Designing a minibinder against an archaeal SRPBCC family protein

Target, an SRPBCC family protein from Archaea (possibly a single domain of it): MLHHELVENIYMLNMDRRTMKWENSLMAFEEDIKSRSWLDWIKAHTSGFKPLHRYEGVLELNEEELIFDGRDVKENEKFKLKIPLRNITDVHYGFDEVFKGREERAWPWNKPLRIKYQSGEGERTIYLFAHFHHKSGIRTSDNEELYEKLKEMYPE

Starting binder: SEEEEAIEEFEEALEAELEDFERELEQAESDEEIEEAGDRLLDKIADFFAEARRGASAETVRRMQAIMRRALRRMLRLIERERARRSQ

Every structure and binding effect described here is computed, not measured.

1. Problem: The starting binder is the first template. In its helix 3, Gln65 rests on target Phe49 and hydrogen-bonds to Trp107 and the Gly137 backbone, while Arg83 grazes target Leu39. True or false: arginine in place of Gln65, with asparagine in place of Arg83, weakens predicted binding. Solution: True, and by a wide margin. The candidate finds no reliable binding position. A long, charged arginine may not reproduce glutamine's hydrogen bonds, though either substitution could be responsible.

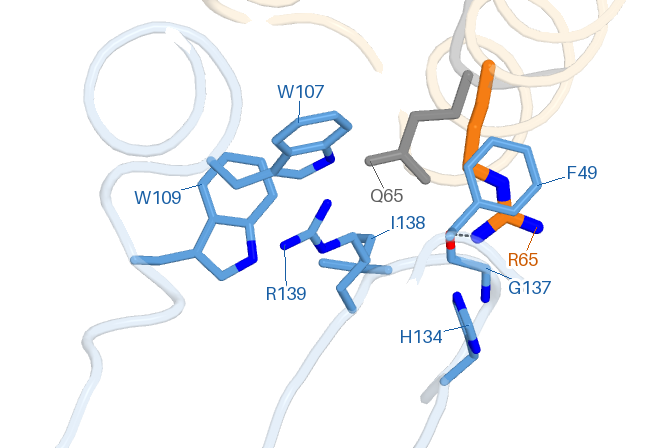
Arginine in place of binder Gln65 near target Phe49, Trp107 and Gly137, with the old side chain gray, the new one orange and target residues blue. Each close-up shows one of several predicted models, with close polar atoms joined by dashes; the text goes by what most predictions agree on, which may be fewer bonds.

2. Problem: Binder Phe49, in helix 2, lies against target Ala106 and Trp107. Is methionine in place of Phe49 likely to strengthen predicted binding? Solution: No, it is expected to weaken it. The modelled complex becomes uncertain. Methionine is hydrophobic too, but its flexible chain may be a poor substitute for a flat ring beside tryptophan.

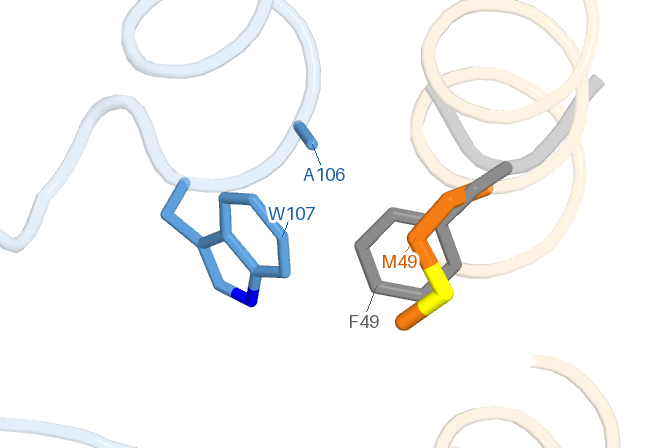
Methionine in place of binder Phe49, with target Ala106 and Trp107.

3. Problem: Binder Asp47 forms a salt bridge with target Arg105, and binder Met68 touches target Phe49 and Trp107. Could glycine in place of Asp47, with glutamine in place of Met68, boost computed affinity? Solution: No, predicted binding falls sharply. No dependable placement emerges. Glycine removes a charge and can loosen a helix, while glutamine brings a polar group to an aromatic patch, so both are plausible causes.

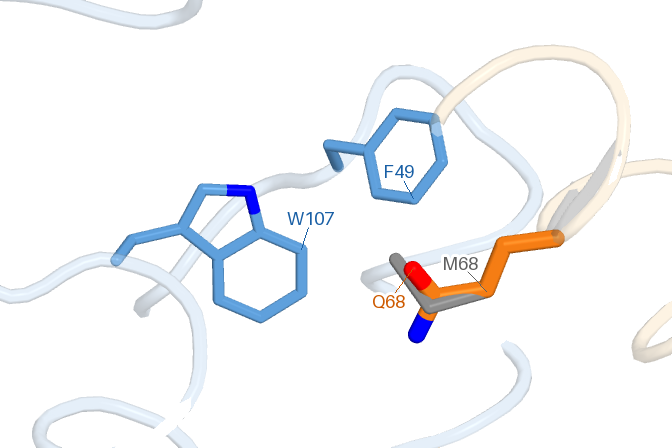
Glutamine in place of binder Met68, overlaid on the earlier design's pose beside target Phe49 and Trp107.

4. Problem: In binder helix 2, Asp43 pairs with target Arg102 and Arg105. Binder Arg53 hydrogen-bonds to the backbone of target Arg105 and Ala106 and leans on Pro108 and Trp109. True or false: glutamate in place of Asp43, with alanine in place of Arg53, is expected to make a weaker binder. Solution: True, it is predicted to be weaker. Its docking is uncertain. Glutamate may hold the charge too far out, or alanine may leave the target loop unsupported.

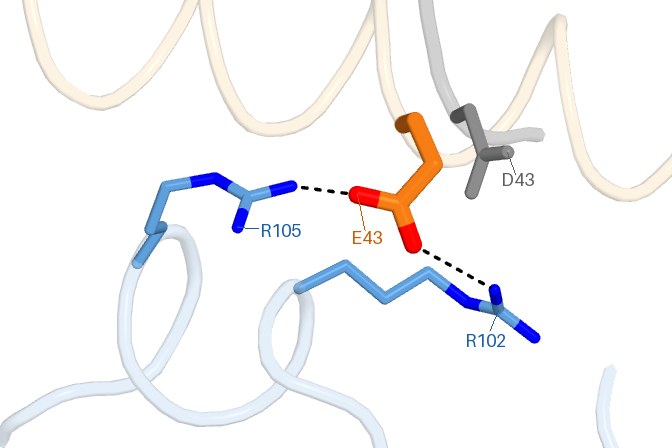
Glutamate in place of binder Asp43, with target Arg102 and Arg105.

5. Problem: Binder Val61, in helix 3, touches target Ile138. Is leucine in place of Val61 likely to strengthen modelled binding? Solution: Yes, the prediction improves, and this candidate becomes the template. Leucine meets the same Ile138. Its longer reach may give a snugger hydrophobic fit, and it generally suits helices better than valine.

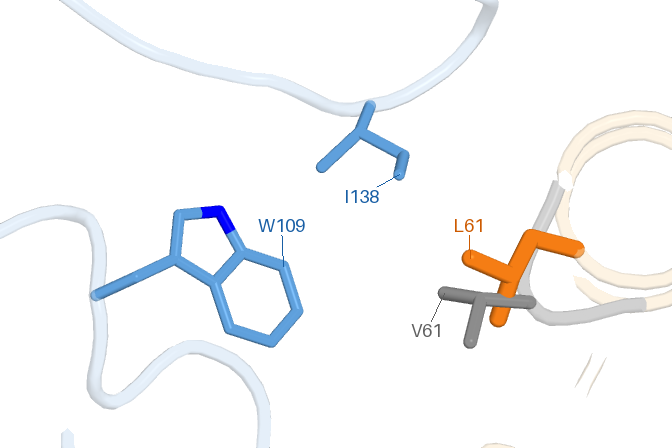
Leucine in place of binder Val61, with target Trp109 and Ile138.

6. Problem: Binder Glu35, in helix 2, rests against target Trp38. Could tyrosine in place of Glu35 boost predicted affinity? Solution: No, it is predicted to reduce binding. Tyrosine keeps the Trp38 contact and adds a backbone hydrogen bond to it, but binder Leu72 loses touch with target Thr46. The ring may shift how the helices sit, although the contacts do not clearly explain the decline.

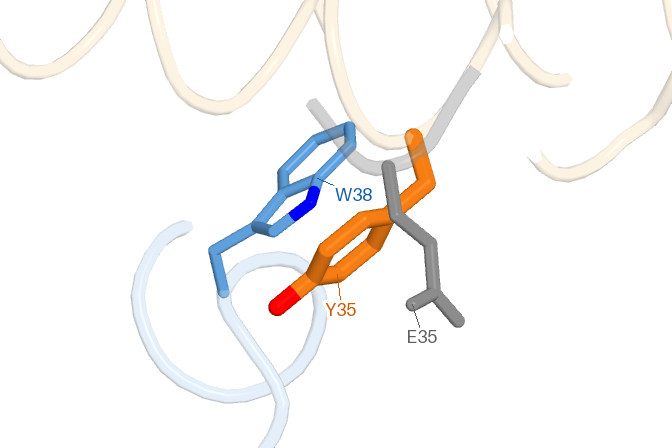
Tyrosine in place of binder Glu35, with target Trp38.

7. Problem: The template's Phe49 contacts target Ala106 and Trp107. True or false: leucine in place of Phe49 weakens computed binding. Solution: True, it is predicted to become much weaker. Leucine still reaches Trp107 but no longer Ala106, suggesting that hydrophobicity is not enough without the ring's shape.

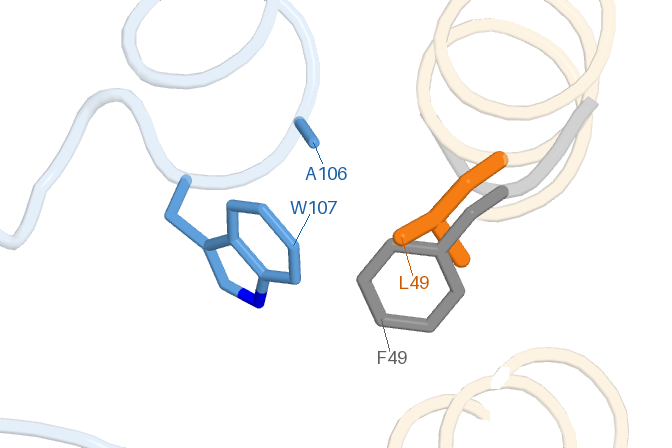
Leucine in place of binder Phe49, with target Ala106 and Trp107.

8. Problem: Binder Asp43 makes salt bridges with target Arg102 and Arg105. Is leucine in place of Asp43 likely to strengthen predicted binding? Solution: No, it is expected to weaken it greatly. The candidate cannot be placed with confidence. Leucine is close to aspartate in size but uncharged, presumably leaving these arginines short of a partner.

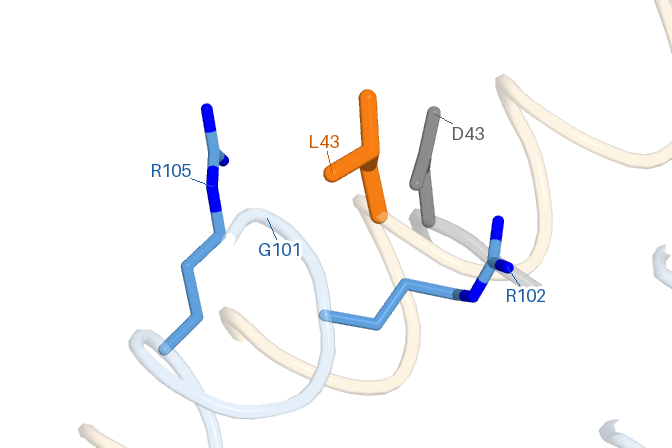
Leucine in place of binder Asp43, with target Arg102 and Arg105.

9. Problem: Binder Phe49 spans target Ala106 and Trp107. Could tryptophan in place of Phe49 boost modelled affinity? Solution: No, predicted binding declines. The new ring touches Ala106 and hydrogen-bonds to its backbone, but gives up Trp107. A larger aromatic apparently cannot sit as phenylalanine does.

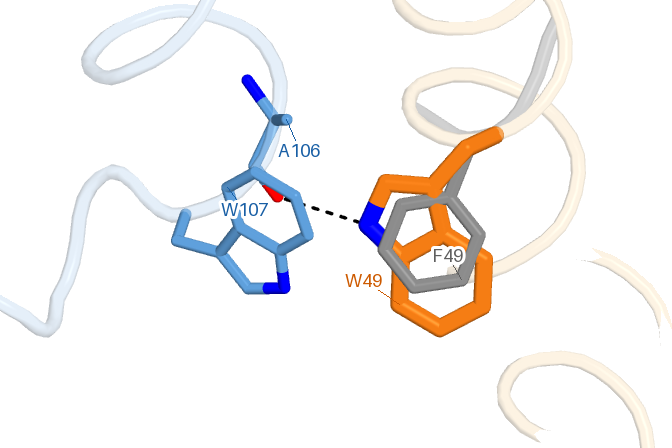
Tryptophan in place of binder Phe49, with target Ala106 and Trp107.

10. Problem: Binder Phe49 still sits against target Ala106 and Trp107. True or false: threonine in place of Phe49 is expected to make a weaker binder. Solution: True, with a steep predicted loss. No trustworthy complex results. Small, polar threonine probably leaves the ring's space unfilled.

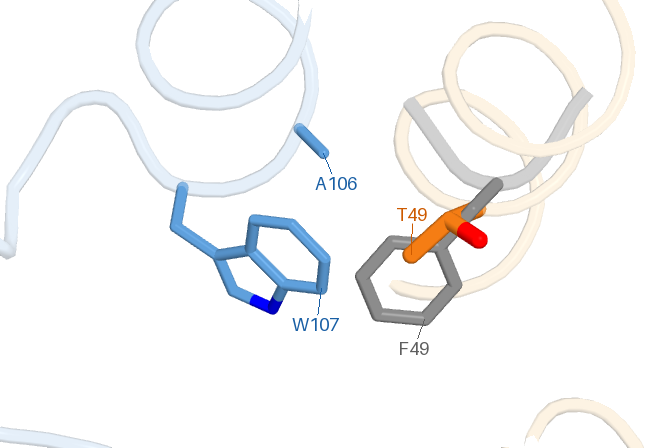
Threonine in place of binder Phe49, with target Ala106 and Trp107.

11. Problem: Binder Gly38 only brushes target Trp38, while binder Arg53 engages the target from Arg105 to Trp109. Is tyrosine in place of Gly38, with tryptophan in place of Arg53, likely to strengthen computed binding? Solution: No, it is expected to be far weaker. The binding position is unresolved. Either bulky ring could crowd the interface, and tryptophan may also forfeit arginine's hydrogen bonds.

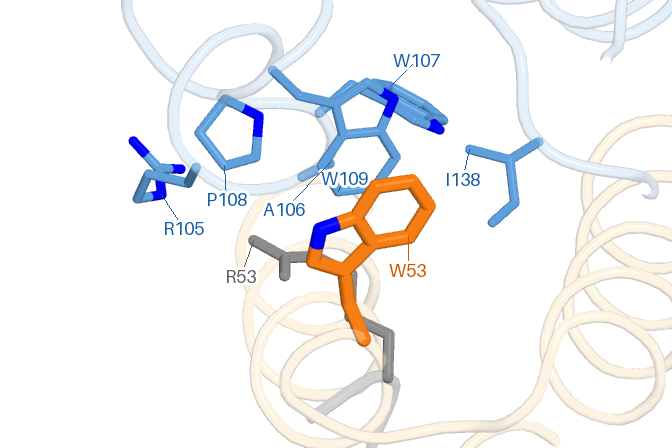
Tryptophan in place of binder Arg53, overlaid on the earlier design's pose near target Arg105, Ala106, Pro108 and Trp109.

12. Problem: Binder Ala46, in helix 2, sits against target Arg102. Could tryptophan in place of Ala46 boost predicted affinity? Solution: No, computed binding drops heavily. Tryptophan touches target Trp41, His45, Arg102, Ala106 and Trp107 and hydrogen-bonds to the Arg102 backbone. Meanwhile, binder Leu72 leaves target Trp41, and binder Leu76 picks up target Leu39 and Lys43. Despite the added contacts, the ring may act as a wedge that disturbs the fit.

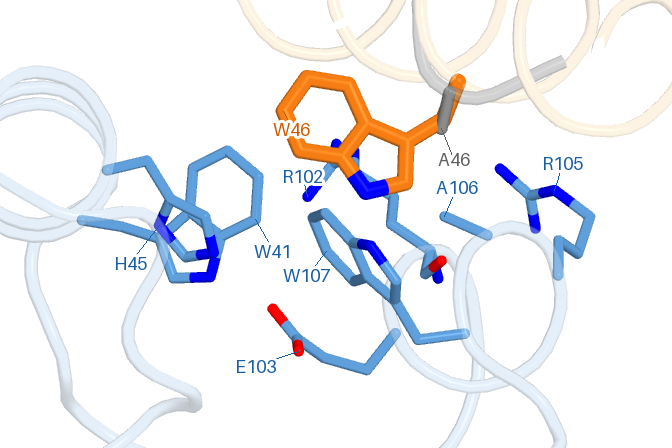
Tryptophan in place of binder Ala46, among target Trp41, His45, Arg102, Ala106 and Trp107.

13. Problem: Binder Ala50, one helical turn along, touches target Arg105. True or false: tryptophan in place of Ala50 weakens modelled binding. Solution: True, it is predicted to become much weaker. The candidate settles into no convincing position. Tryptophan can stack on arginine, but here it probably lacks the room.

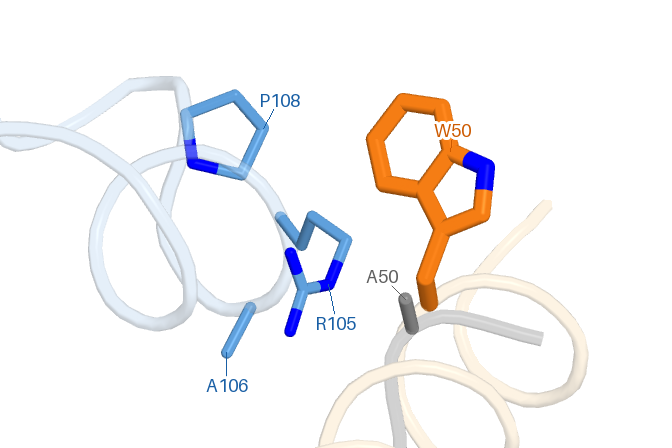
Tryptophan in place of binder Ala50, with target Arg105, Ala106 and Pro108.

14. Problem: Binder Met68, in helix 3, contacts target Phe49 and Trp107. Is phenylalanine in place of Met68 likely to strengthen predicted binding? Solution: Yes, a gain is expected, and this candidate becomes the template, carrying Leu61 with it. The ring keeps those partners and adds target Trp41, while binder Phe21 comes into contact with target Trp38. A rigid aromatic seems to fill this aromatic pocket better than methionine.

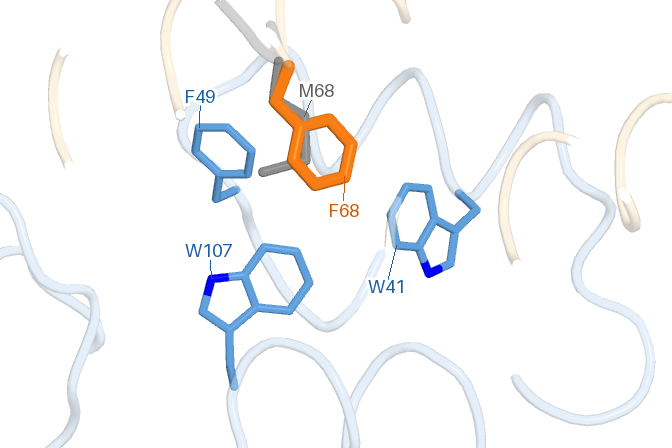
Phenylalanine in place of binder Met68, with target Trp41, Phe49 and Trp107.

15. Problem: Binder Phe21, in helix 1, now touches target Trp38, and binder Phe49 meets target Ala106 and Trp107. Could asparagine in place of Phe21, with leucine in place of Phe49, boost computed affinity? Solution: No, the pair is predicted to reduce binding severely. The modelled placement is unreliable. Leu49 alone was already very costly in candidate 7, so the effect of Asn21 remains unclear.

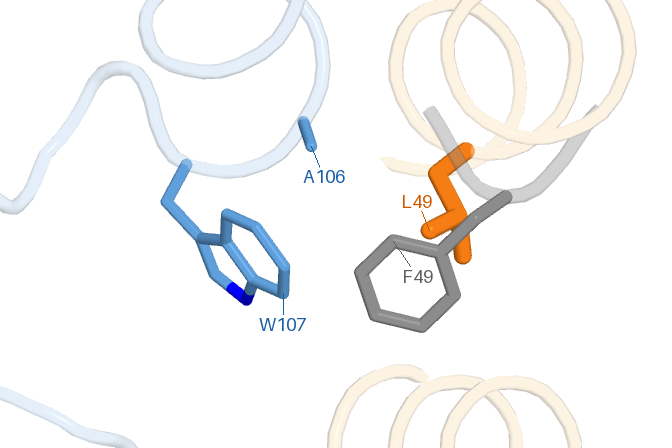
Leucine in place of binder Phe49, with target Ala106 and Trp107.

16. Problem: In binder helix 3, Arg73 now just skims target Thr46, and Ile79 rests on target Trp38. True or false: leucine in place of Arg73, with glutamine in place of Ile79, is expected to make a weaker binder. Solution: False, it is predicted to be stronger, and both substitutions enter the template. Leu73 settles against Thr46, and Gln79 reaches target Leu39 as well as Trp38. Binder Ile34 gains a backbone hydrogen bond to Trp38, and binder Glu35 meets target Ser37. Closer packing along this target helix may explain the gain, but neither substitution can be credited alone.

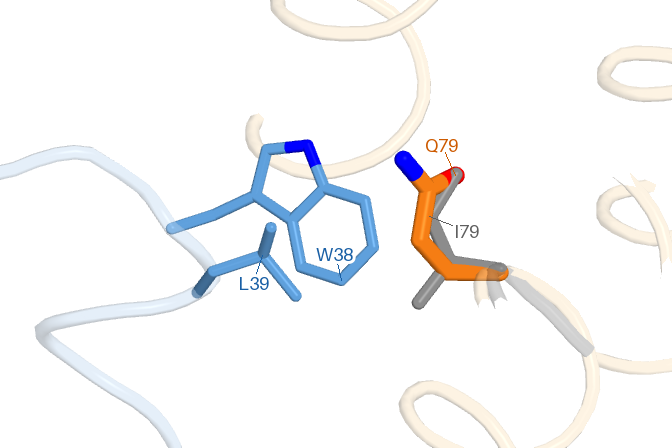
Glutamine in place of binder Ile79, with target Trp38 and Leu39.

17. Problem: Binder Arg53 bonds to the backbone of target Arg105 and Ala106 and lies on Pro108 and Trp109. Is glutamine in place of Arg53 likely to strengthen modelled binding? Solution: No, it is predicted to be about neutral, and the template keeps arginine. Glutamine retains only the Ala106 hydrogen bond and the Trp109 contact, suggesting that a positive charge is dispensable here.

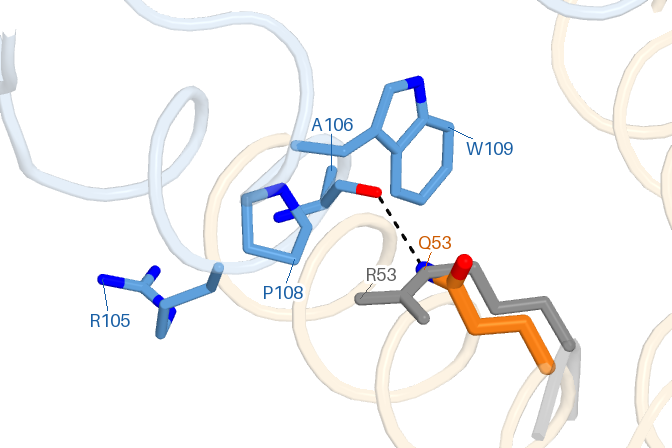
Glutamine in place of binder Arg53, with target Arg105, Ala106, Pro108 and Trp109.

18. Problem: Binder Leu73 touches target Thr46, and binder Met75 lies against target Trp38 and Ile42. Could aspartate in place of Leu73, with valine in place of Met75, boost computed affinity? Solution: No, a large loss is predicted. Asp73 hardly reaches Thr46, while Val75 keeps methionine's partners. Binder Ile34 and Glu35 lose their backbone-mediated hydrogen bonds to Trp38, and Glu35 leaves target Ser37, though it forms a different hydrogen bond to Trp38. Both new residues are shorter and less suited to helices, so either may loosen the packing.

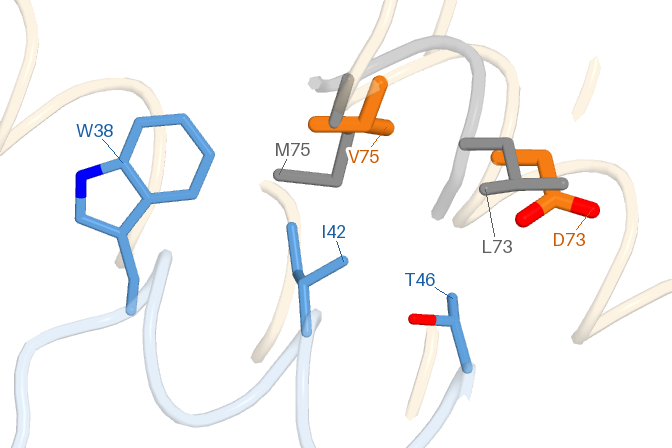
Aspartate in place of binder Leu73 and valine in place of binder Met75, with target Trp38, Ile42 and Thr46.

The best design is candidate 16, which carries Leu61, Phe68, Leu73 and Gln79. Its interface is confidently modelled, and it is predicted to bind far better than the starting binder.

Final binder: SEEEEAIEEFEEALEAELEDFERELEQAESDEEIEEAGDRLLDKIADFFAEARRGASAETLRRMQAIFRRALLRMLRLQERERARRSQ

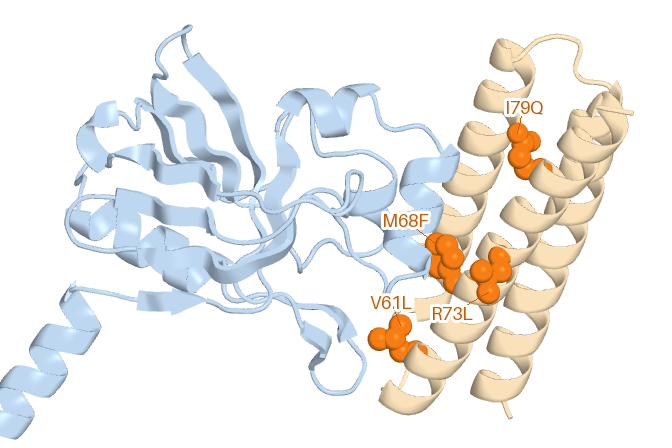
The whole final complex, with the target pale blue, the binder pale orange and side chains that differ from the start as orange spheres.

What does this target want? The predictions favor well-fitted hydrophobic side chains: phenylalanine at binder position 68 against target Trp41, Phe49 and Trp107, phenylalanine at 49 against Ala106 and Trp107, and leucine at 61 against Ile138. Binder Leu42, Leu72 and Met75 cover the target helix around Trp38 and Ile42, where the pairing of Leu73 and Gln79 is also favored.

The predictions also favor keeping the binder's acidic Asp39, Asp43 and Asp47 opposite target Arg102 and Arg105, though only Asp43 is changed on its own. Binder Gln65 hydrogen-bonds to the target Gly137 backbone and appears worth retaining, while position 53 accepts either arginine or glutamine. The changes to avoid in the binder are tryptophan at the small Ala46 and Ala50 sites, tyrosine at 35, loss of the charge at 43, and any of the tested replacements for Phe49.